Antibody Fv variants against a Thalassospira Hpt domain

The surface this antibody covers is made of two loops and the adjoining helix ends of an Hpt domain-containing protein from Thalassospira. One loop offers exposed backbone and small side chains, with acidic residues on one flank and a lysine on the other. Every structure here is modelled, and every verdict on binding comes from computed interface scores, not experiment.

Target: MNASINMNSFQSKIAALRERYAEQTSEKIDFIVSTWSRYCETPNRDDFEVLLMEVHRISGTAKTYGFPRLGEMACDLEKLLIDEGVANPSAKALSIIDQLKDYSADEDEGFEA

Starting Fv: VH: EVQLVESGGGLVQPGGSLRLSCAASEFTISDYNMSWVRQAPGKGLEWVSVIMSFGSTHYADSVKGRFTISRDSSKNTLYLQMNSLRAEDTAVYYCARREERGGLGYWGQGTLVTVSS VL: DIQMTQPPSPLFASVGDRVTITCRASQSVDSNLAWYQQKPGKAPKLLIYKASNLQSGVPSRFSGSGSETEFTLTISSLQPDDFATYYCQQDYLLPLTFGQGTKVEIK

Here is the predicted structure of the unmutated complex.
Amino acid sequence: MNASINMNSFQSKIAALRERYAEQTSEKIDFIVSTWSRYCETPNRDDFEVLLMEVHRISGTAKTYGFPRLGEMACDLEKLLIDEGVANPSAKALSIIDQLKDYSADEDEGFEA
Amino acid sequence: EVQLVESGGGLVQPGGSLRLSCAASEFTISDYNMSWVRQAPGKGLEWVSVIMSFGSTHYADSVKGRFTISRDSSKNTLYLQMNSLRAEDTAVYYCARREERGGLGYWGQGTLVTVSS
Amino acid sequence: DIQMTQPPSPLFASVGDRVTITCRASQSVDSNLAWYQQKPGKAPKLLIYKASNLQSGVPSRFSGSGSETEFTLTISSLQPDDFATYYCQQDYLLPLTFGQGTKVEIK
């Protein structure tokens, strides 16, 4: 009885965290897209580091919160940014940015509750 | 094999104009960041300009406002339009492809531009 | 702009020597540094990218090391084909910049 209640409370907390993460996903993506646009117009260290930091955060968290497709896209983008460096934004990175623009958390294969 | 072939170099008077071409084969030019790099006779290498794969362009301060980098995807060709040429622009001009993992991995043979009165 | 500095040329060496060429950046370029070999009348040839990665088709006697502001190109046993000019180039910030070059000459 108490063990059953504790498991349901734990699963409810996980679901709430996942829903909060999902609600913030559109804002996170909008931030990445706008930062990418500034960075591409004038490649510079500050915009690059801001972009990489946000992409890195999503790469490290999204799968855990139940958004494996988002996590995979962020991981791929992070690798490209590191490999390309500050001076060298690429069409491959832009392609992932375009995929992020179309991303929907509702369609991700999420984490089961 | 990837190849880059420059053309369009020659002798031109100060204040004149010249357009360089770089024909690419075995890859799509718009998939890569493409640069022009020049080397004055007996001197080192100087980066001149880049066109990014997505189309934005950047220039060294020494050529900004005078040179224009562009490309034509239908001809798979990179261009450098050089206006208001000066004696210090005399150099061999190379086109080069930046590799995804770093460095300029493929270079053309170069084309000589001589600016002399 | 990031200035790249190589020691004065020429560097004299004999076949079989271990040759090291240094390159210093005026500020950090992380590991975004490339090395090129150039022979007279020829285009530069990429040897090393990202400070330490050997480009395909380059002999294994070439190696690169370093990060941030100090980098080294090493030729473990100099061959006759290796007498050339070597340039470092930072690939980190625009404008891209090259060192002035180090010419490796016989003796």
């Amino acid at each position: 009885m108490n063990a059953s209640i504790n498991m349901n409370s734990f699963q409810s907390k996980i679901a709430a965290l996942r829903e909060r993460y999902a609600e913030q996903t559109s804002e996170k993506i909008d931030f990445i897209v706008s930062t990418w646009s500034r960075y591409c117009e004038t490649p510079n260290r500050d915009d690059f580091e801001v972009l990489l930091m946000e992409v890195h955060r999503i790469s490290g968290t999204a799968k855990t919160y139940g958004f494996p497709r988002l996590g995979e896209m962020a991981c791929d983008l992070e690798k490209l940014l590191i490999d390309e460096g500050v001076a060298n934004p690429s069409a491959k990175a832009l392609s992932i940015i375009d995929q992020l623009k179309d991303y929907s958390a509702d369609e991700d294969e999420g984490f089961e509750a | 094999e990837v190849q880059l072939v420059e053309s369009g170099g020659g002798l031109v008077q100060p204040g004149g104009s010249l357009r360089l071409s770089c024909a690419a084969s075995e890859f799509t030019i718009s998939d890569y960041n493409m640069s022009w790099v020049r080397q004055a006779p007996g001197k080192g290498l100087e980066w001149v300009s880049v066109i990014m794969s997505f189309g934005s362009t950047h220039y060294a301060d020494s050529v900004k406002g005078r040179f224009t980098i562009s490309r034509d995807s239908s001809k798979n060709t990179l261009y450098l339009q050089m206006n208001s040429l000066r004696a210090e622009d005399t150099a061999v001009y190379y086109c080069a492809r930046r590799e995804e993992r770093g460095g300029l991995g493929y270079w053309g043979q170069g084309t000589l531009v001589t600016v002399s009165s | 702009d990031i200035q790249m500095t190589q020691p004065p040329s020429p560097l004299f060496a004999s076949v079989g020597d271990r040759v090291t060429i240094t390159c210093r950046a005026s500020q950090s370029v992380d590991s975004n540094l490339a090395w090129y070999q150039q022979k007279p009348g020829k285009a530069p040839k990429l040897l090393i990218y990202k400070a330490s990665n050997l480009q395909s088709g380059v002999p294994s006697r070439f190696s690169g090391s370093g990060s941030e502001t100090e980098f080294t190109l090493t030729i473990s046993s100099l061959q006759p084909d290796d007498f050339a000019t070597y340039y470092c180039q930072q690939d980190y910030l625009l404008p891209l910049t090259f060192g002035q070059g180090t010419k490796v000459e016989i003796k």

Binder residues carry H: or L: for the heavy or light chain, numbered sequentially along each, and target residues have no prefix. Each variant is built on and compared with the reference, the best design so far.

We begin with H:M52I/H:F54T/L:K50F/L:Y92W. In the starting design, H:M52 rests on P89, H:F54 covers C40, P89 and S90, and L:K50 hydrogen bonds to the backbone of I82 and D83. L:Y92 lies against R45 and V86, bonding to R45 and, backbone to backbone, to A87. The variant is predicted to bind far more weakly and has no reliable pose. Reduced cover over P89 and the loss of the lysine's donor group are plausible causes, but the four mutations cannot be separated.

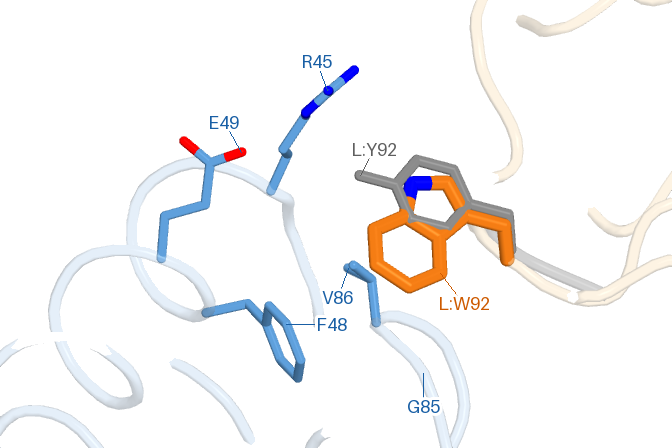
L:Y92W beside R45, F48, E49, G85 and V86, with the old side chain gray, the new one orange and target residues blue. Each close-up shows one of several predicted models, with close polar atoms joined by dashes; the description keeps to bonds found in a majority of the models.

In L:S28T/L:N32L/L:K50S/L:L93I, L:K50 is again replaced, along with L:L93, which sits on V86, and L:S28 and L:N32, which only graze R45 and G85 respectively. The predicted effect is strongly negative, and the model cannot place the Fv with confidence. Both variants so far remove L:K50, which hints that a positive charge suits the D83 flank, though neither isolates it.

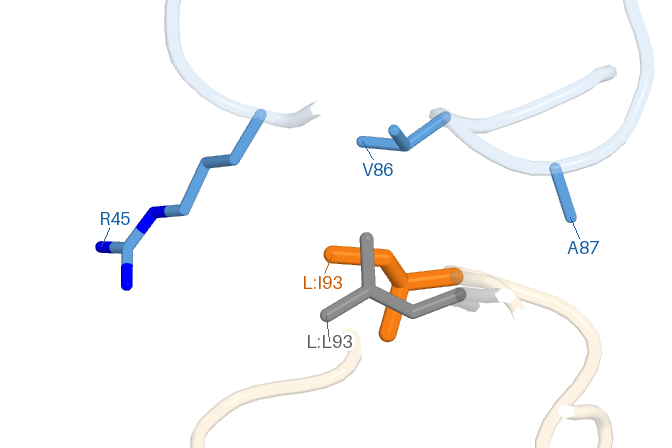
L:L93I with R45, V86 and A87.

H:S53I changes a CDR-H2 serine that hydrogen bonds to the backbone of A91. This is computed to be highly unfavorable, with no convincing pose. Isoleucine has no hydroxyl to make that bond, and its branched bulk probably fits badly so near the target's main chain.

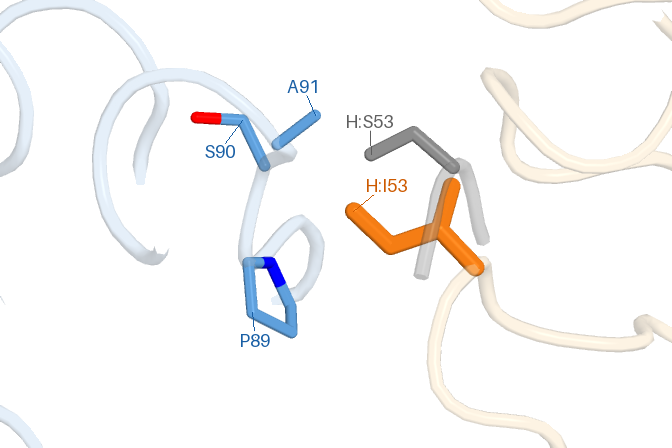
H:S53I with P89, S90 and A91.

H:R98K alters the CDR-H3 arginine that lies against N88 and hydrogen bonds to both N88 and the E84 backbone. It is inferior by the score, and its placement is uncertain. Since the charge is retained, what matters is likely the guanidinium group, whose flat shape and several donors can engage two partners at once.

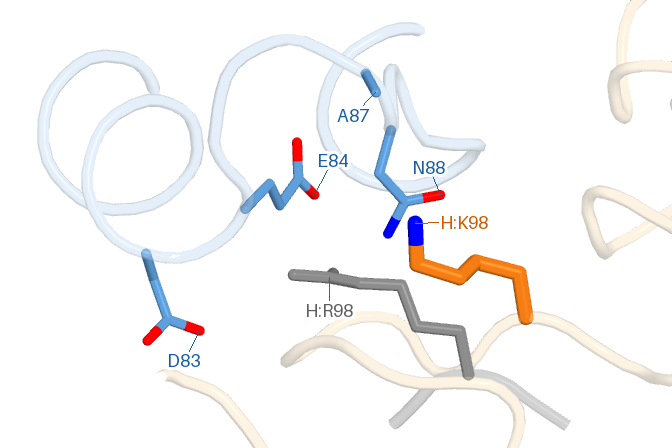
H:R98K with D83, E84, A87 and N88.

Next comes H:E100D/H:L104F/L:V29I/L:N32R. H:E100 packs against K92 and forms a salt bridge with it, L:N32 brushes G85, and the other two make no consistent contact. The variant is predicted to bind more tightly and becomes the reference, carrying all four mutations forward.

L:R32 now hydrogen bonds to the backbone of I82, D83 and E84, while H:D100 keeps the K92 salt bridge but sits near the like charge of E84. Elsewhere, H:N33 and the H:E99 backbone gain bonds to N88, and H:R101 pairs with D83. H:R98 gives up both its hydrogen bonds, and L:K50 its bond to I82. The end of a helix exposes carbonyls that suit an arginine, so L:R32 is an attractive explanation, but it has not been tested alone.

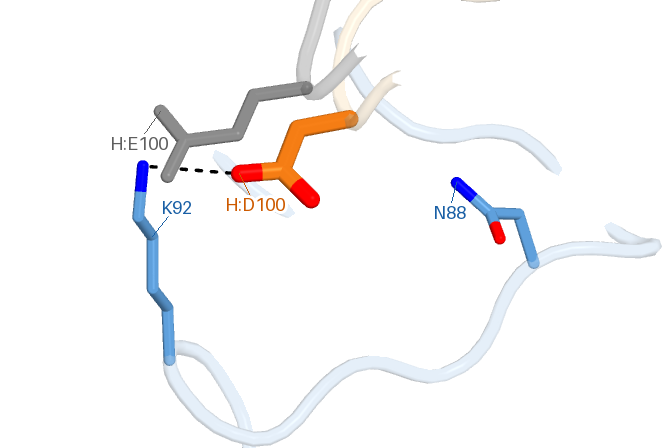
H:E100D with N88 and K92.

L:Q55A trims a CDR-L2 glutamine that has no lasting contact with the target. The predicted effect is neutral, and the reference stays. The alanine makes no contact either, as one would expect away from the interface.

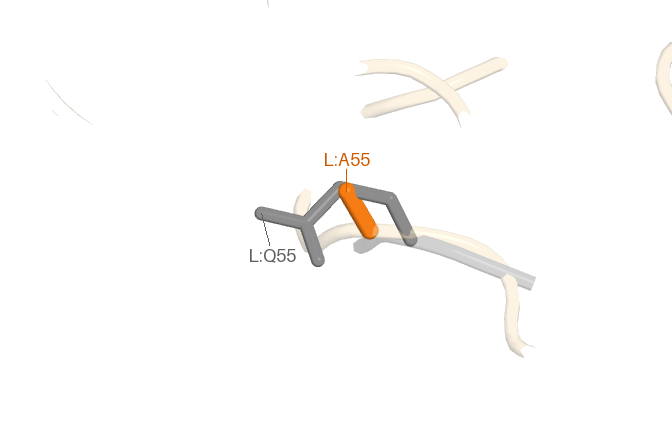
L:Q55A, with no target residue near enough to draw.

L:Y92W now appears alone, replacing a tyrosine that hydrogen bonds to R45. This variant is expected to be a weaker binder. The tryptophan lies on G85 and V86 and makes a backbone bond to A87, but the R45 bond is gone, as are the H:R101 salt bridge and the close approach of H:D100 to E84. Extra packing apparently does not repay the loss of a hydroxyl that can accept a hydrogen bond from arginine.

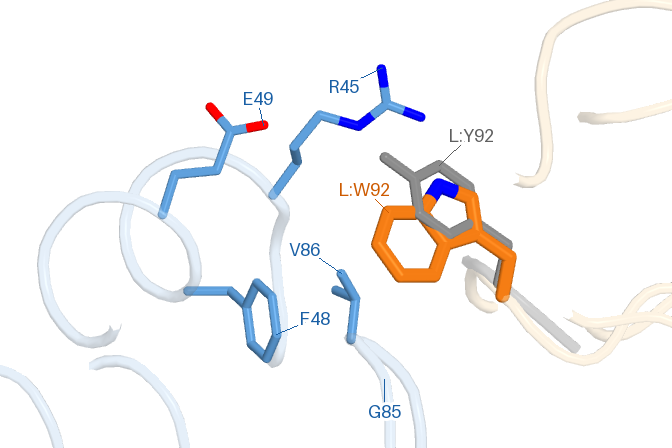
L:Y92W with R45, F48, E49, G85 and V86.

H:E99N changes a residue that bonds to N88 through its backbone. It is about level with the reference by the score and is not kept. The asparagine only skims N88, and H:R101 loses its salt bridge to D83, so neither that bridge nor the charge at H:99 seems essential.

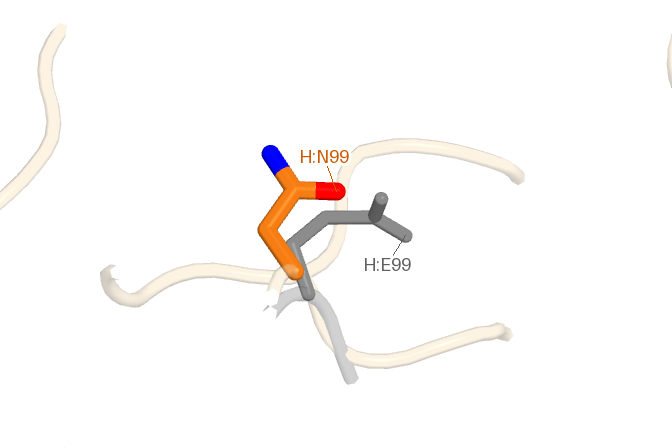
H:E99N, with no target residue in drawing range.

L:D91G removes a CDR-L3 side chain that makes only glancing contact with A87 in the reference, although it bonded to N88 in the starting design. The mutation is computed to be very unfavorable. Glycine still grazes A87 and L:Y92 gains packing on R45, but L:R32 loses its bond to E84 and H:R101 its salt bridge. These changes hardly explain so large a drop; perhaps the aspartate holds the neighboring binder loops in shape.

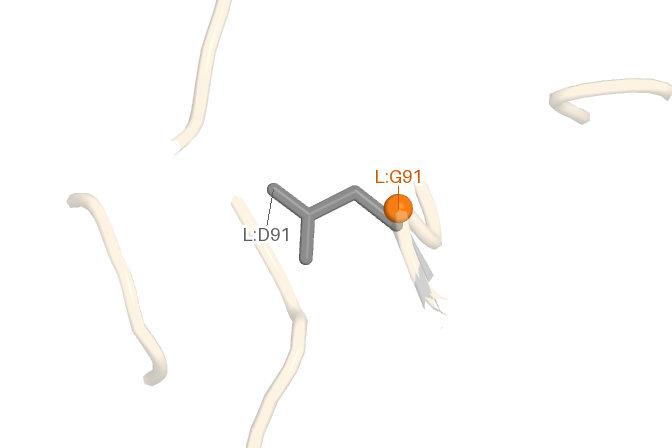
L:D91G, with no target residue close enough to show.

H:F54W/H:H58Y/L:R32I/L:L96Q touches both chains. H:F54 now lightly contacts W36, S90 and L94, H:H58 rests on P43, L:R32 holds its three backbone partners, and L:L96 just reaches A87. The variant is far inferior by the score and yields no trustworthy pose. Isoleucine cannot replace the arginine's hydrogen bonds, which may be part of the reason, but the larger rings or the glutamine could also contribute.

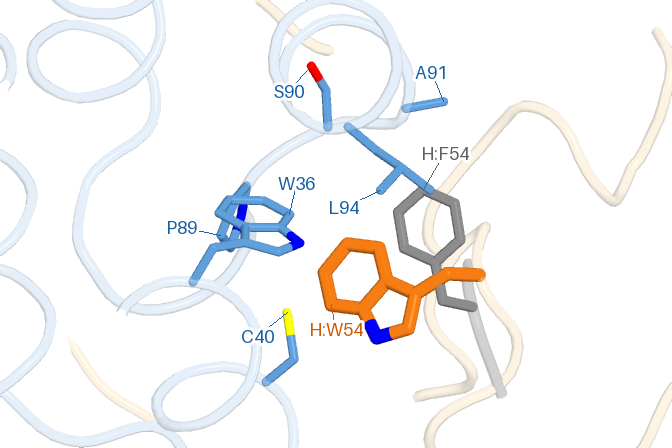
H:F54W with W36, C40, P89, S90, A91 and L94.

In H:N33G/H:R98K/H:R101G/L:R32Y, the outgoing residues are all polar contacts. H:N33 bonds to N88 and the P89 backbone, H:R98 lies on N88, H:R101 pairs with D83, and L:R32 bonds to the backbone from I82 to E84. The result is expected to be a much weaker binder, and no pose is well supported. Presumably too many donors go at once; H:R98K was already unfavorable alone in the starting design.

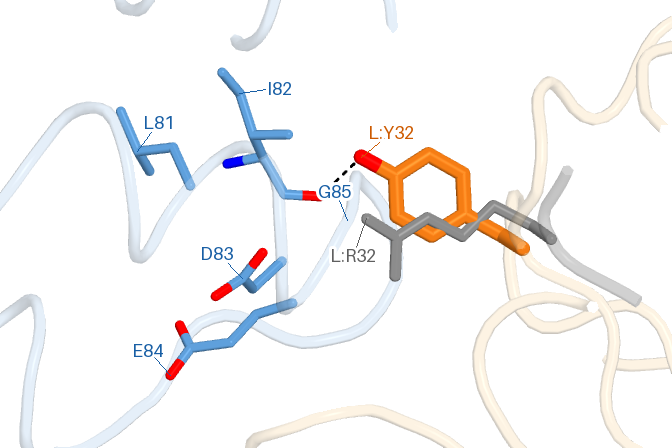
L:R32Y with L81, I82, D83, E84 and G85.

H:E99S returns to the glutamate whose backbone bonds to N88. Here the predicted effect is negative. Serine makes no stable contact, the H:R101 salt bridge disappears, and H:D100 no longer sits close to E84. Asparagine also lost the N88 bond and the bridge without penalty, so those losses are an incomplete explanation. A longer polar side chain may support CDR-H3 better.

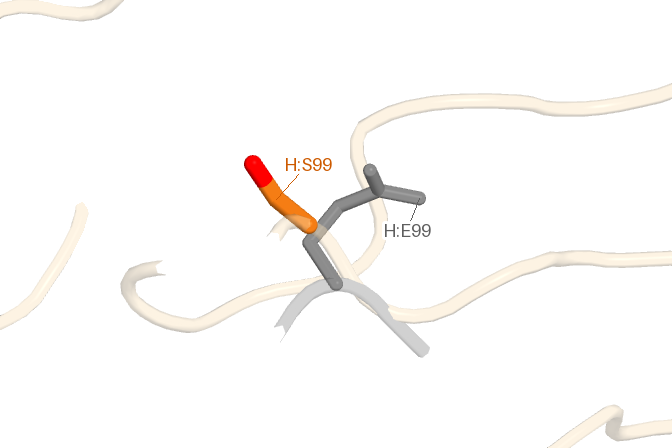
H:E99S, with no target residue near enough to appear.

H:D100W replaces the aspartate that pairs with K92 and sits near E84. It is predicted to bind much more weakly, with no dependable pose. Tryptophan would remove the repulsion from E84, but it also forfeits the salt bridge and probably crowds a polar site that accommodates either aspartate or glutamate.

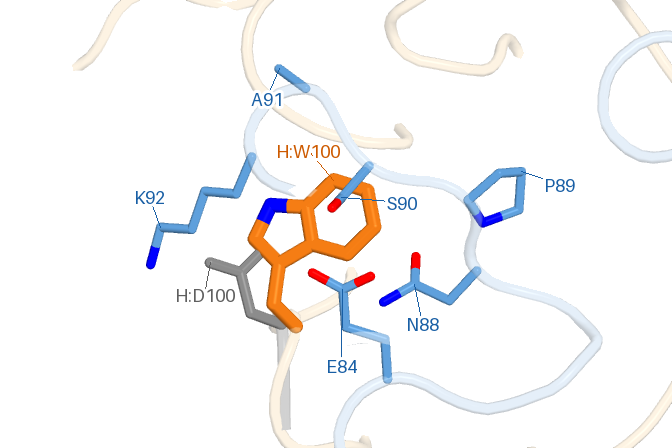
H:D100W laid onto the earlier design's pose, with E84, N88, P89, S90, A91 and K92.

H:N33Y/H:M52F/H:H58F/H:D100E changes the heavy-chain contacts to N88 and P89 (H:N33), P89 (H:M52), P43 (H:H58) and K92 (H:D100). The computed effect is roughly neutral, so the reference is retained. The pose, however, is different. H:Y33 lies on E27, H:F52 on E27 and F31, and H:F58 on F31, S34 and R38, while H:E100 presses against the like-charged E23. The new aromatics seem to favor another patch, so the similar score is no evidence that the original site tolerates them.

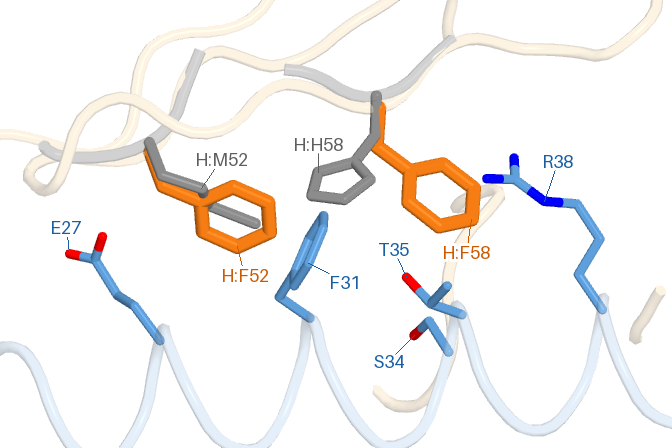
H:H58F and H:M52F with E27, F31, S34, T35 and R38, the old binder laid onto the new pose.

H:R101N exchanges the arginine that lies against D83 and forms a salt bridge with it. Predicted binding is essentially unchanged, and the mutation is not adopted. Asparagine makes only a faint contact with D83, again suggesting that this ion pair adds little, perhaps because water competes for both charges.

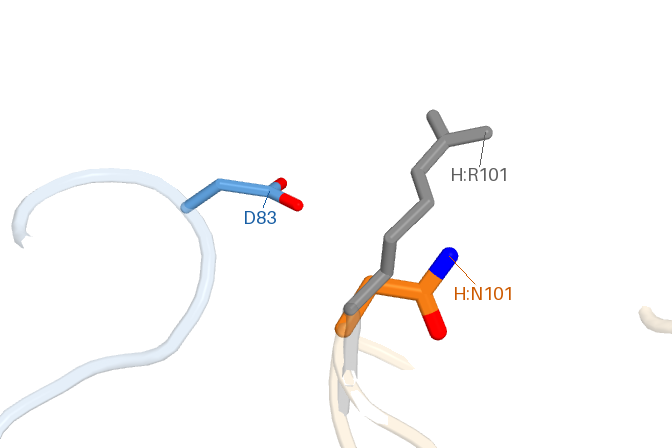
H:R101N with D83.

H:S56A takes the hydroxyl from a CDR-H2 serine that hydrogen bonds to the C40 backbone. This variant is superior by the score and becomes the reference. The alanine only grazes C40, so its own contacts do not explain the gain. Possibly the bond did not repay the cost of stripping water from the hydroxyl, or the loop settles better without it.

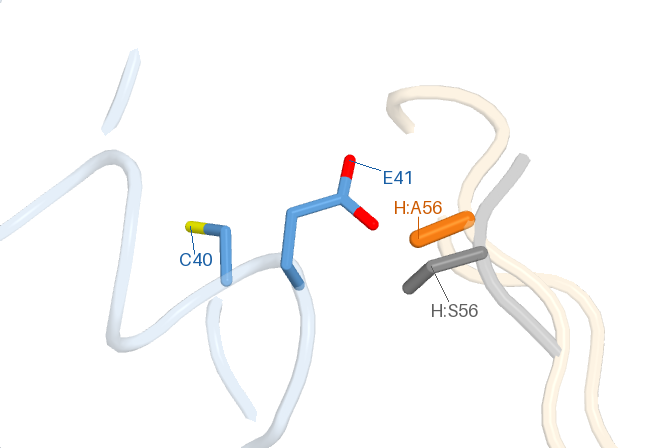
H:S56A with C40 and E41.

L:D91M puts a long nonpolar side chain in place of the aspartate at the edge of A87. The predicted effect is severely negative, and the pose cannot be assigned with confidence. With both glycine and methionine doing poorly, the likeliest reading is that the short carboxylate has a structural role that its slight target contact conceals.

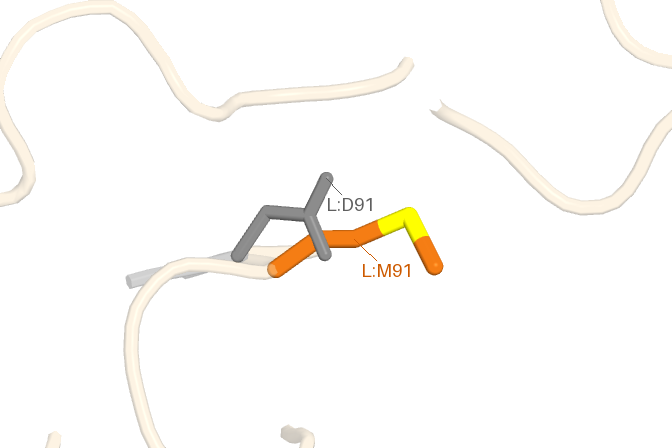
L:D91M, with no target residue within drawing distance.

L:L96Y enlarges a CDR-L3 leucine that is only just in contact with A87. It is expected to be a far weaker binder. The tyrosine does pack against A87 and N88, but the pose shifts, the backbones of H:E99 and H:D100 lose their bonds to N88, and L:L94 comes off A87. The ring appears to act as a wedge, displacing the loop that the other CDRs hold.

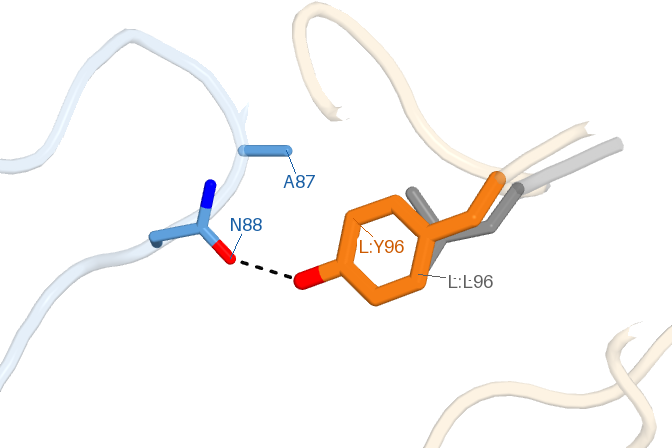
L:L96Y with A87 and N88.

The best design overall is therefore the reference carrying H:S56A/H:E100D/H:L104F/L:V29I/L:N32R. It is predicted to bind far more tightly than the starting Fv, although its modelled interface is only moderately confident.

Final Fv: VH: EVQLVESGGGLVQPGGSLRLSCAASEFTISDYNMSWVRQAPGKGLEWVSVIMSFGATHYADSVKGRFTISRDSSKNTLYLQMNSLRAEDTAVYYCARREDRGGFGYWGQGTLVTVSS VL: DIQMTQPPSPLFASVGDRVTITCRASQSIDSRLAWYQQKPGKAPKLLIYKASNLQSGVPSRFSGSGSETEFTLTISSLQPDDFATYYCQQDYLLPLTFGQGTKVEIK

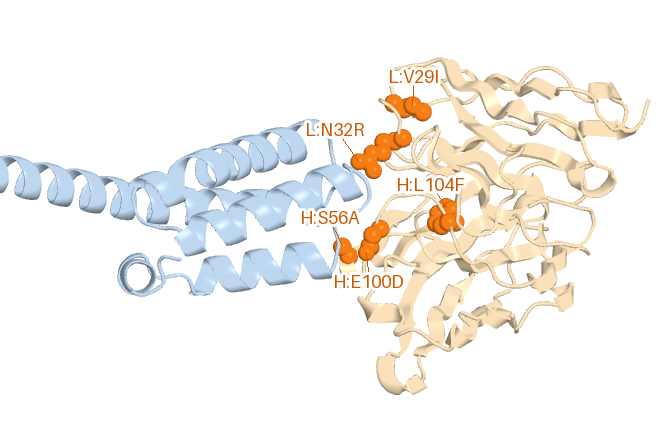
The whole final complex, with the target pale blue, the binder pale orange and side chains that differ from the start as orange spheres.

What the predictions favor on this target is a close, largely polar fit around the loop from G85 to S90. N88 is central, bonded by H:N33 and the backbones of H:E99 and H:D100, with H:R98 alongside, where arginine is preferred to lysine. The exposed backbone from I82 to E84 is met by long, basic donors at L:32 and L:50. K92 favors an acid at H:100, the A91 backbone a small hydroxyl at H:53, and R45 a tyrosine at L:92. Nonpolar cover comes from H:M52 and H:F54 over P89 and C40, and from L:L93 and L:L94 over V86 and A87, while H:H58 rests on P43. These packing residues were changed only in groups or not at all, so their individual worth is uncertain.

The predictions also favor alanine over serine at H:56 and keeping aspartate at L:91, whereas L:55 and H:101 each tolerate the replacement tried. They argue against shrinking H:99 to serine and, above all, against bulky residues at H:53, H:100 or L:96, where added size probably disturbs the fit around the central loop.